# Nanobody design against quinol monooxygenase YgiN

The target was quinol monooxygenase YgiN from Flavobacteriaceae, possibly represented here by a single domain.

Target sequence: MEKVIIAQISVQASKTEAFLKLAKTMVAQSNAEAGCLQYRLLNEVDKETEFLFHEKYVNAEAIEIHNASEHFLDFVKNITPLLAKEPIIEVF

The site combined a helical stretch from Asn67 to Thr80, the strand residues Ile9 and Ile89, and the loop residues Leu83, Glu86 and Pro87. It was largely hydrophobic, with charges at Lys77 and Glu86. All structures and binding outcomes described here came from computer modelling, and none was measured.

The binder was a 124-residue nanobody, numbered sequentially along its chain.

Starting design: QVQLQESGGGLEQAGDSLRLSCAASGLEVSDNDMGWFRQAPGKEREFVAYIMSIFGPTYYTNSVKGRFTISRDNAKNTVYLQMNSLKPEDTAVYYCARVTELSSEPKVEDADYWGQGTQVTVSS

The two are predicted to dock like this:
């Protein structure tokens, strides 16, 4: 069963350039995963620090593989000091 | 001062279930990567499971996948390990700890604030 993840990310005002550099790499590497159907980064209109990841996976196992990947673990480690608040995650 | 207190261990038969609890004080389990490690007699302490605070994924060592489930109750500031289908090789002292380095299988050096441990014994 396909799975969708929506992750809302708020970044500190002075940290958006650093975040985007890391996030663009994360998008490219996540889209290369066999089980990832779509991995998109979106920015809210008129709110430069508000971002959204829209992700689709073939099934729950594909999410497990994504979560164990080096690019995911490195991304979390590197973006944590850039965040303004805790991410909001929804799984459908 | 951070303290982690494990409880819920005991003597079980193979195939039984058991739930361990880790009550935290001095840190918020909602803000930390929290995990369980275990040490069998004569063996090194090894990773069992952890739950990542940010984004929420859970990780398990291969020998417990599908049998053990880590969870947390942020309101009670407590982490749980539900152990189903227990085997004699699950016999160990189980420790709660904070994971300090993200990976799919943290090492002992990637954890701190160790609790005192709770004994789980599984007889065949």
């Amino acid at each position: 069963m396909e799975k969708v993840i929506i992750a809302q990310i708020s970044v500190q005002a002075s940290k958006t350039e650093a975040f985007l550099k890391l996030a663009k790499t994360m998008v490219a590497q996540s889209n290369a995963e066999a089980g990832c159907l779509q991995y998109r980064l979106l920015n809210e209109v008129d709110k430069e620090t508000e971002f959204l990841f829209h992700e689709k996976y073939v099934n729950a196992e594909a999410i497990e593989i994504h979560n164990a990947s080096e690019h995911f673990l490195d991304f979390v480690k590197n973006i944590t000091p850039l965040l303004a608040k805790e991410p909001i995650i929804e799984v459908f | 001062q951070v303290q982690l207190q494990e409880s819920g261990g005991g003597l079980e038969q193979a195939g039984d279930s058991l739930r361990l609890s880790c009550a935290a004080s001095g840190l918020e389990v909602s803000d930390n990567d929290m995990g369980w490690f275990r040490q069998a007699p004569g063996k090194e302490r090894e990773f069992v499971a952890y739950i990542m605070s940010i984004f929420g994924p859970t990780y398990y060592t291969n020998s417990v996948k599908g049998r053990f489930t880590i969870s947390r109750d942020n309101a009670k500031n407590t982490v749980y390990l539900q152990m189903n289908s227990l085997k004699p090789e699950d016999t160990a002292v189980y420790y709660c700890a904070r994971v300090t380095e993200l990976s799919s299988e943290p090492k002992v050096e990637d954890a701190d604030y160790w609790g005192q441990g709770t004994q789980v014994t599984v007889s065949s």

In the binder's CDR2 loop, Phe55 lay against the target's Ile9, Phe72, Val76, Ile79, Pro87 and Ile89, flanked by its own neighbours Met52, Ile54 and Pro57. Tyr59 hydrogen-bonded to the backbone of target Asn67. In CDR3, Glu101, Leu102 and Ser104 met the target's Lys77, Val76 and Ala68, respectively. Each variant was built on, and compared with, the best design so far.

## S53I, Y59R, L102N and S104Y

With S53I, Y59R, L102N and S104Y, the binder was expected to bind far less tightly. No reliable pose emerged, so the new contacts were unknown. Arginine replaced the ring beside target Asn67, and polar asparagine replaced the leucine on target Val76. Either could have mattered, and the starting design was retained.

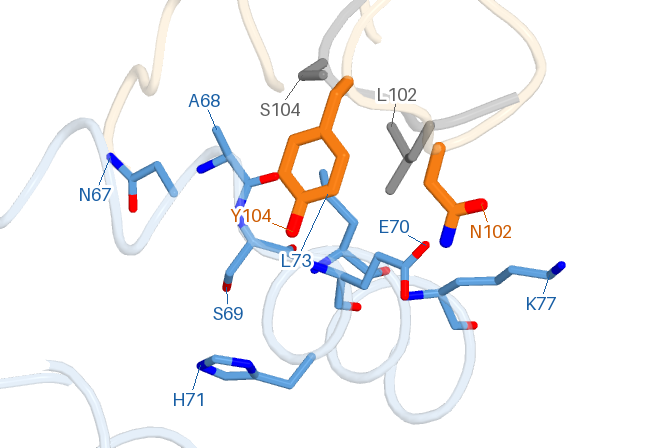
L102N and S104Y laid onto the earlier pose near target Ala68, Leu73 and Lys77, with old side chains gray, new ones orange and target residues blue. Throughout, dashed lines are the polar contacts of just the one model drawn; the text follows the consensus of the predictions, so the two can differ.

## Y50R and F55Y

Consider Y50R with F55Y, which greatly worsened predicted binding. The variant could not be placed with confidence. Binder Tyr50 had only grazed target Leu73, whereas Phe55 had sat among hydrophobic residues, where an added hydroxyl might struggle to find a partner.

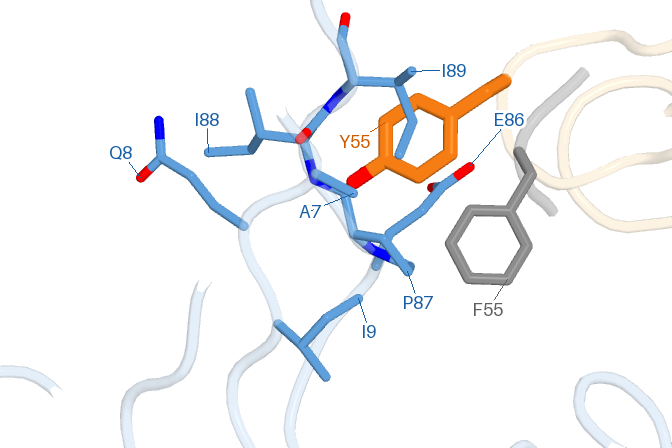
F55Y laid onto the earlier pose near target Ile9, Pro87 and Ile89.

## D33N and S104T

D33N in CDR1 and S104T in CDR3 together strengthened predicted binding. Binder position 33 made no lasting contact before or after, and Thr104 rested on target Ala68 as serine had. Binder Leu102 gained contact with target Lys77, while Glu101 lost its salt bridge to that lysine. Threonine's extra methyl may have suited the alanine, but the contacts did not clearly explain the gain. This became the best design so far.

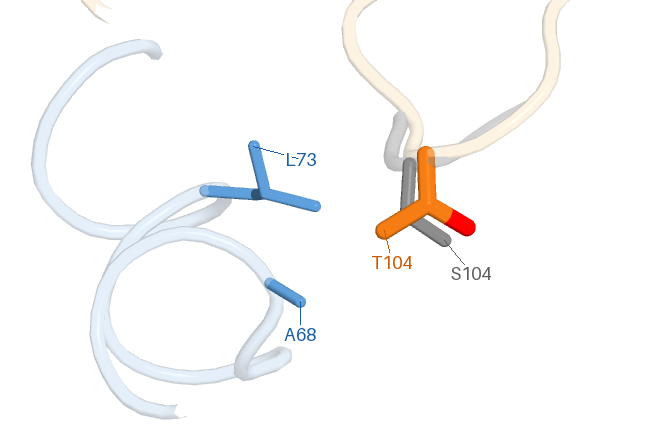
S104T beside target Ala68 and Leu73.

## S103I and T104Y

The S103I and T104Y variant showed poorer predicted binding. Binder position 103 still only brushed target Leu73, and Tyr104 still met Ala68. The Glu101 salt bridge returned, but binder Phe55 lost target Phe72. The bulkier side chains may have shifted the fit, and neither was kept.

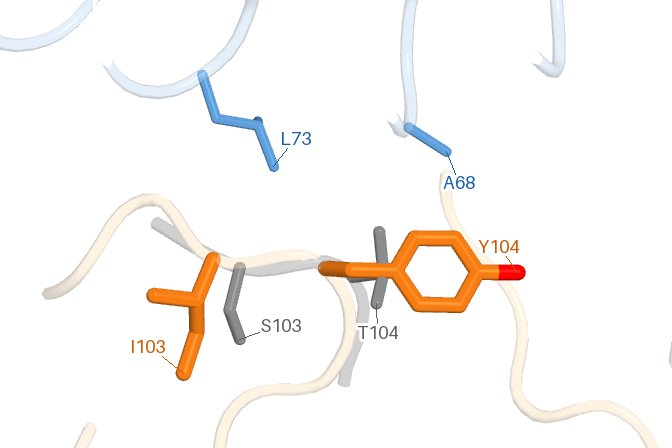
T104Y and S103I near target Ala68 and Leu73.

## P57I, V99I, L102P and T104S

Modelled in complex, the variant with P57I, V99I, L102P and T104S was seemingly a weaker binder. Ile57 kept proline's contacts with target Asn67 and Phe72, position 99 stayed off the interface, and Ser104 still met Ala68. Pro102, however, gave up leucine's hold on target Val76 and Lys77. That was a plausible cost, and the restored Glu101 salt bridge did not rescue the variant.

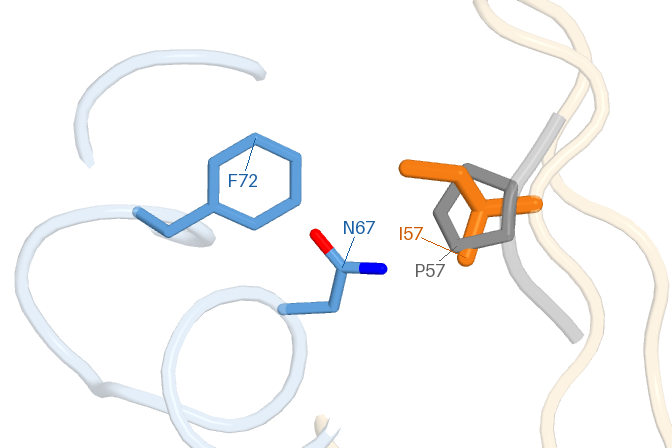
P57I beside target Asn67 and Phe72.

## S53K, I54Y, Y59F and L102I

When S53K, I54Y, Y59F and L102I were introduced, the computed verdict was severe impairment. Phe59, lacking a hydroxyl, lost the hydrogen bond to target Asn67, and Ile102 reached Val76 but not Lys77. Tyr54 left target Val76 and spread over Thr80, Leu83, Glu86 and Pro87, while Lys53 only grazed Glu86. Binder Met52 also lost Val76, and Phe55 lost Ile79. The large ring at 54 may have displaced its neighbours, and the salt bridge again returned without an overall gain.

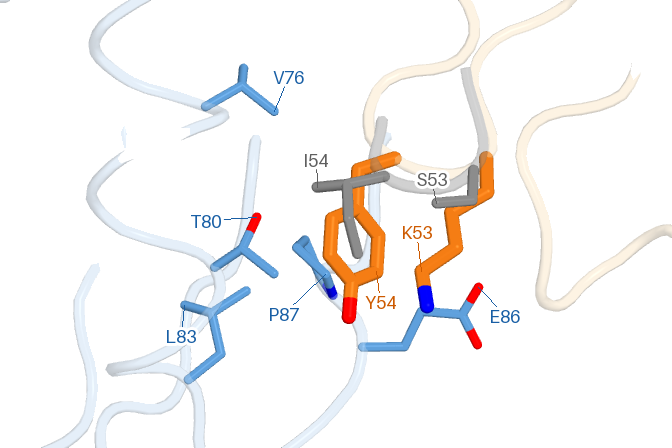
I54Y and S53K near target Thr80, Leu83, Glu86 and Pro87.

## M52R, I54V, P57I and V99I

With M52R, I54V, P57I and V99I, the binder was expected to bind much more weakly. Modelling gave no dependable pose. Binder Met52 had lain on target Phe72 and Val76, so a charge on that nonpolar surface was a reasonable suspect, though it was not tested alone.

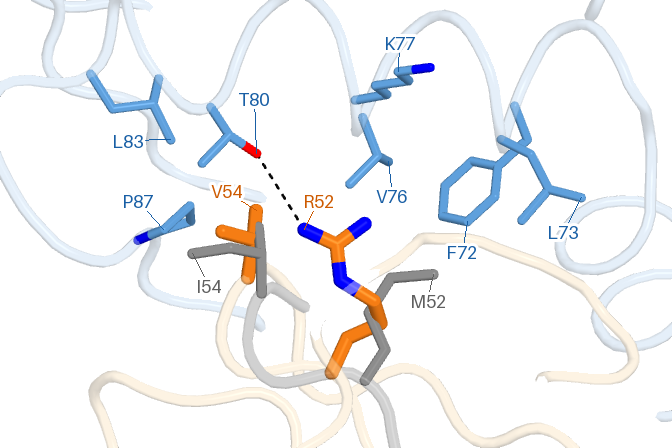
I54V and M52R near target Phe72, Val76 and Pro87.

## P57E and L102F

The pair P57E and L102F sharply worsened predicted binding and left the pose uncertain. Glutamate brought a charge to a position that had faced target Phe72, which may have been costly. The phenylalanine, replacing the leucine on target Val76 and Lys77, could not be judged separately.

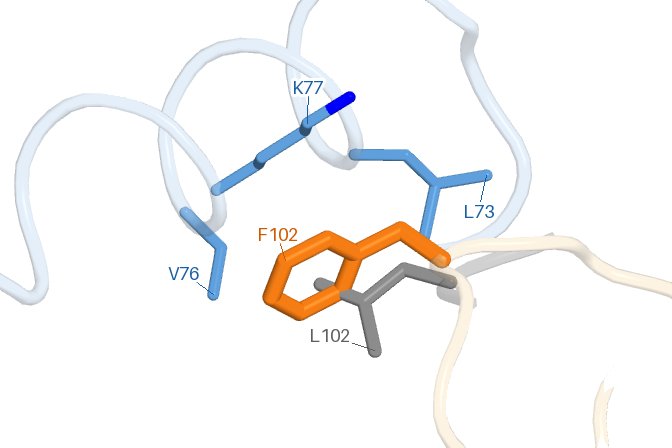
L102F laid onto the earlier pose near target Leu73, Val76 and Lys77.

## F55H and Y59W

F55H and Y59W, both in CDR2, greatly weakened predicted binding. No trustworthy complex was obtained. Histidine offered a smaller, more polar ring to the hydrophobic patch around target Ile9, and tryptophan could not present tyrosine's hydroxyl to target Asn67. Both contacts may have suffered.

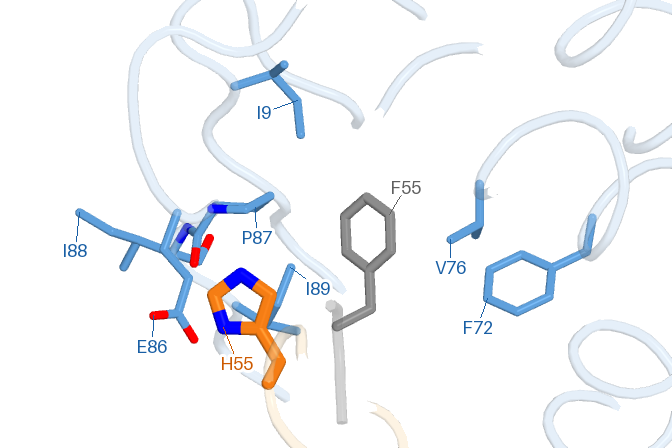
F55H laid onto the earlier pose near target Ile9, Phe72, Val76 and Ile89.

## I54P and S103N

The I54P and S103N variant showed much poorer predicted binding. Pro54 kept target Pro87 but lost Val76, and Asn103 skimmed Leu73 as serine had. Binder Phe55 gained target Leu83 while losing Phe72 and Ile89. Proline restricts the backbone, so it may have reshaped the loop carrying Phe55.

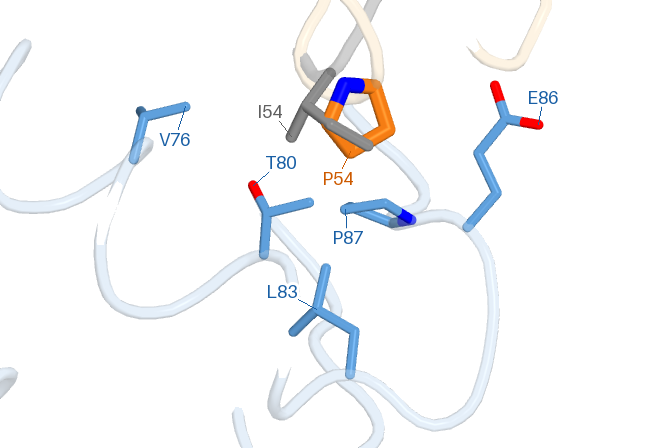
I54P near target Val76, Leu83 and Pro87.

## F55Y and E101Q

In the modelled complex, the F55Y and E101Q variant appeared to be a far weaker binder. Tyr55 kept target Ile9, Phe72, Val76 and Ile89 but lost Ile79 and Pro87. Gln101 gave up only a marginal contact with target Lys77. Together with the earlier F55Y and F55H variants, this suggested that the patch disfavored polar atoms on the ring.

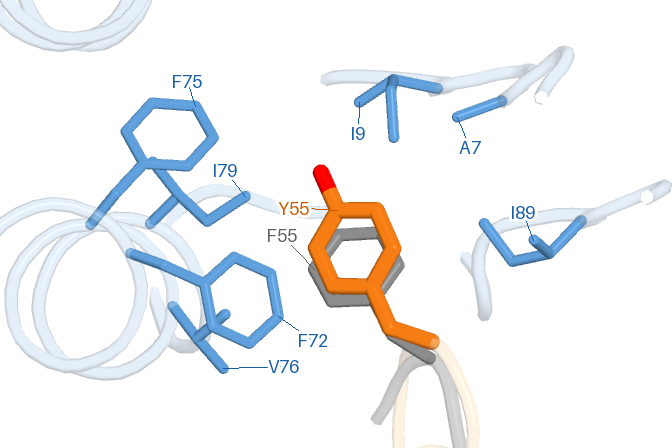
F55Y among target Ile9, Phe72, Val76, Ile79 and Ile89.

## S53T and L102T

When S53T and L102T were introduced, the prediction was impairment. Binder position 53 remained at the fringe of target Glu86. The shorter Thr102 only skimmed target Leu73, Val76 and Lys77, having lost leucine's close packing on the latter two. This probably outweighed the contacts that binder Phe55 gained with target Ala7 and Phe75.

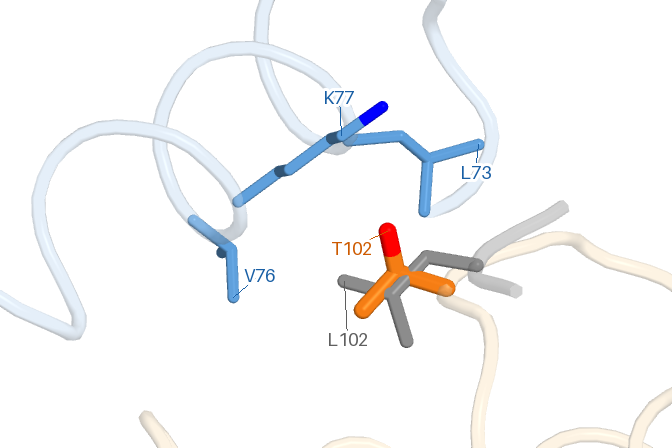
L102T near target Leu73, Val76 and Lys77.

## I54V, L102Y, S103T and K107R

With I54V, L102Y, S103T and K107R, the binder was expected to bind more tightly. Val54 kept target Val76 and Pro87 and added Thr80 and Leu83. Tyr102 covered target Val76 and Lys77, where a ring could lie along the lysine's hydrocarbon stem. Thr103 remained peripheral, Arg107 made no stable contact, and binder Met52 lost target Phe72.

All four changes were carried forward, and none could be credited alone. I54V had also appeared in the unfavorable M52R variant, so its companions there may have masked its effect.

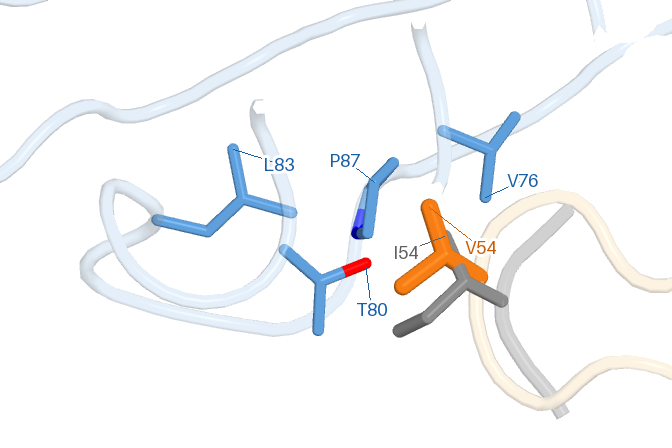
I54V among target Val76, Thr80, Leu83 and Pro87.

## Y59I and Y102H

Consider Y59I with Y102H, which made predicted binding far worse. The pose could not be established. Isoleucine had no hydroxyl for the backbone of target Asn67, and histidine offered less nonpolar surface to Val76 and Lys77. Either loss could have contributed.

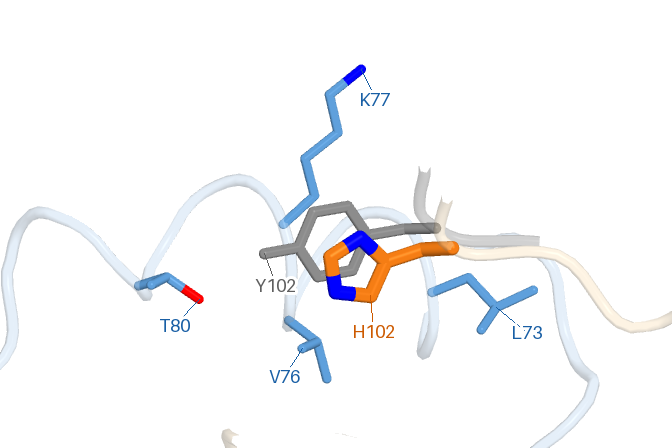
Y102H near target Leu73, Val76, Lys77 and Thr80.

## S30T, F55H, P57G and Y102W

S30T, F55H, P57G and Y102W, spread across all three CDRs, severely weakened predicted binding. Again there was no reliable placement. Binder Ser30 had hardly reached target Glu86, but histidine once more replaced Phe55, and glycine removed the side chain facing target Asn67 and Phe72. Those changes obscured any effect of Trp102.

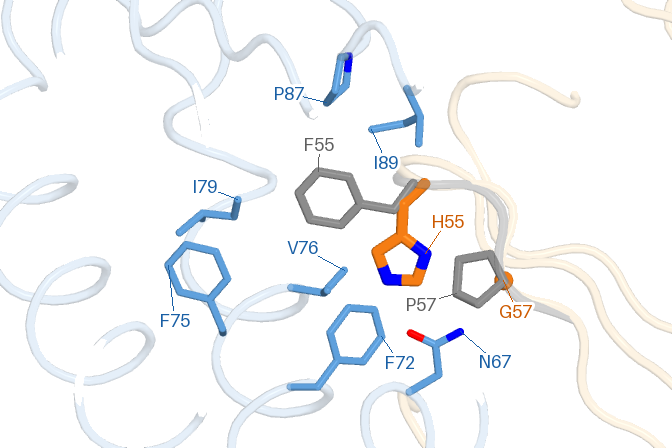
F55H and P57G laid onto the earlier pose near target Asn67, Phe72, Val76 and Ile89.

## S53A and P57Y

The S53A and P57Y variant showed better predicted binding. Ala53 dropped serine's faint contact with target Glu86. Tyr57 left target Asn67, kept Phe72 and reached Ile89, plausibly bridging helix and strand with its ring. Nearby, binder Phe55 exchanged target Phe72 for Leu83, and Val54 lost Val76 and Leu83. Both changes were kept, although their effects could not be separated.

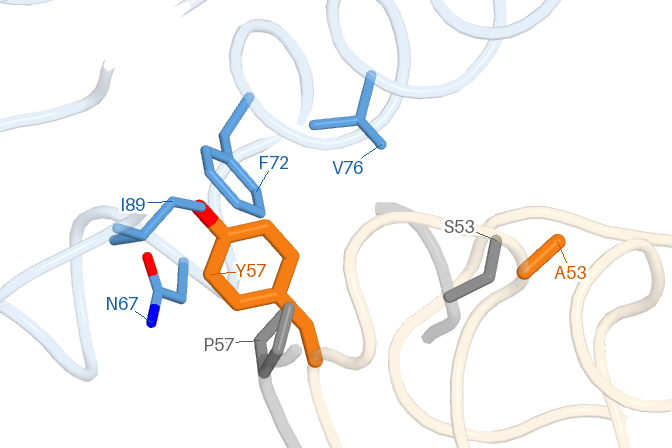
P57Y and S53A near target Asn67, Phe72, Val76 and Ile89.

## The final design

The best design overall carried D33N, S53A, I54V, P57Y, L102Y, S103T, S104T and K107R. It was predicted to bind far better than the starting design, with a confidently modelled interface.

Final design: QVQLQESGGGLEQAGDSLRLSCAASGLEVSDNNMGWFRQAPGKEREFVAYIMAVFGYTYYTNSVKGRFTISRDNAKNTVYLQMNSLKPEDTAVYYCARVTEYTTEPRVEDADYWGQGTQVTVSS

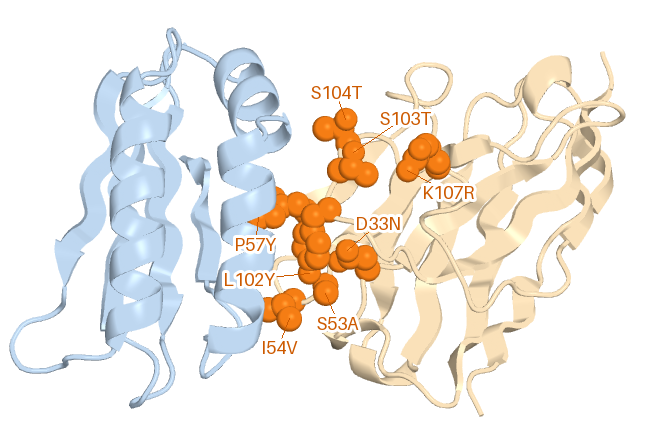
The whole final complex, with the target pale blue, the binder pale orange and the side chains that differ from the start as orange spheres.

## What the target wanted from a binder

The predictions favored a hydrophobic CDR2 centred on Phe55, against target Ile9, Val76, Ile79, Leu83, Pro87 and Ile89. Around it, they favored binder Met52 on Val76, a compact valine at 54 on Thr80 and Pro87, and tyrosine at 57 on Phe72 and Ile89. Binder Tyr59 supplied a hydrogen bond to the target's Asn67 backbone and, in the final model, packed against Leu73. In CDR3, the preferred residues were tyrosine at 102, covering target Val76 and Lys77, and threonine at 104, beside Ala68. The Glu101 salt bridge appeared dispensable.

The predictions disfavored variants with polar rings at binder position 55, any tested replacement of Tyr59, charges at 52 or 57, proline or tyrosine at 54, short or strongly polar side chains at 102, or tyrosine at 104. Because every variant combined changes, these preferences remained inferences.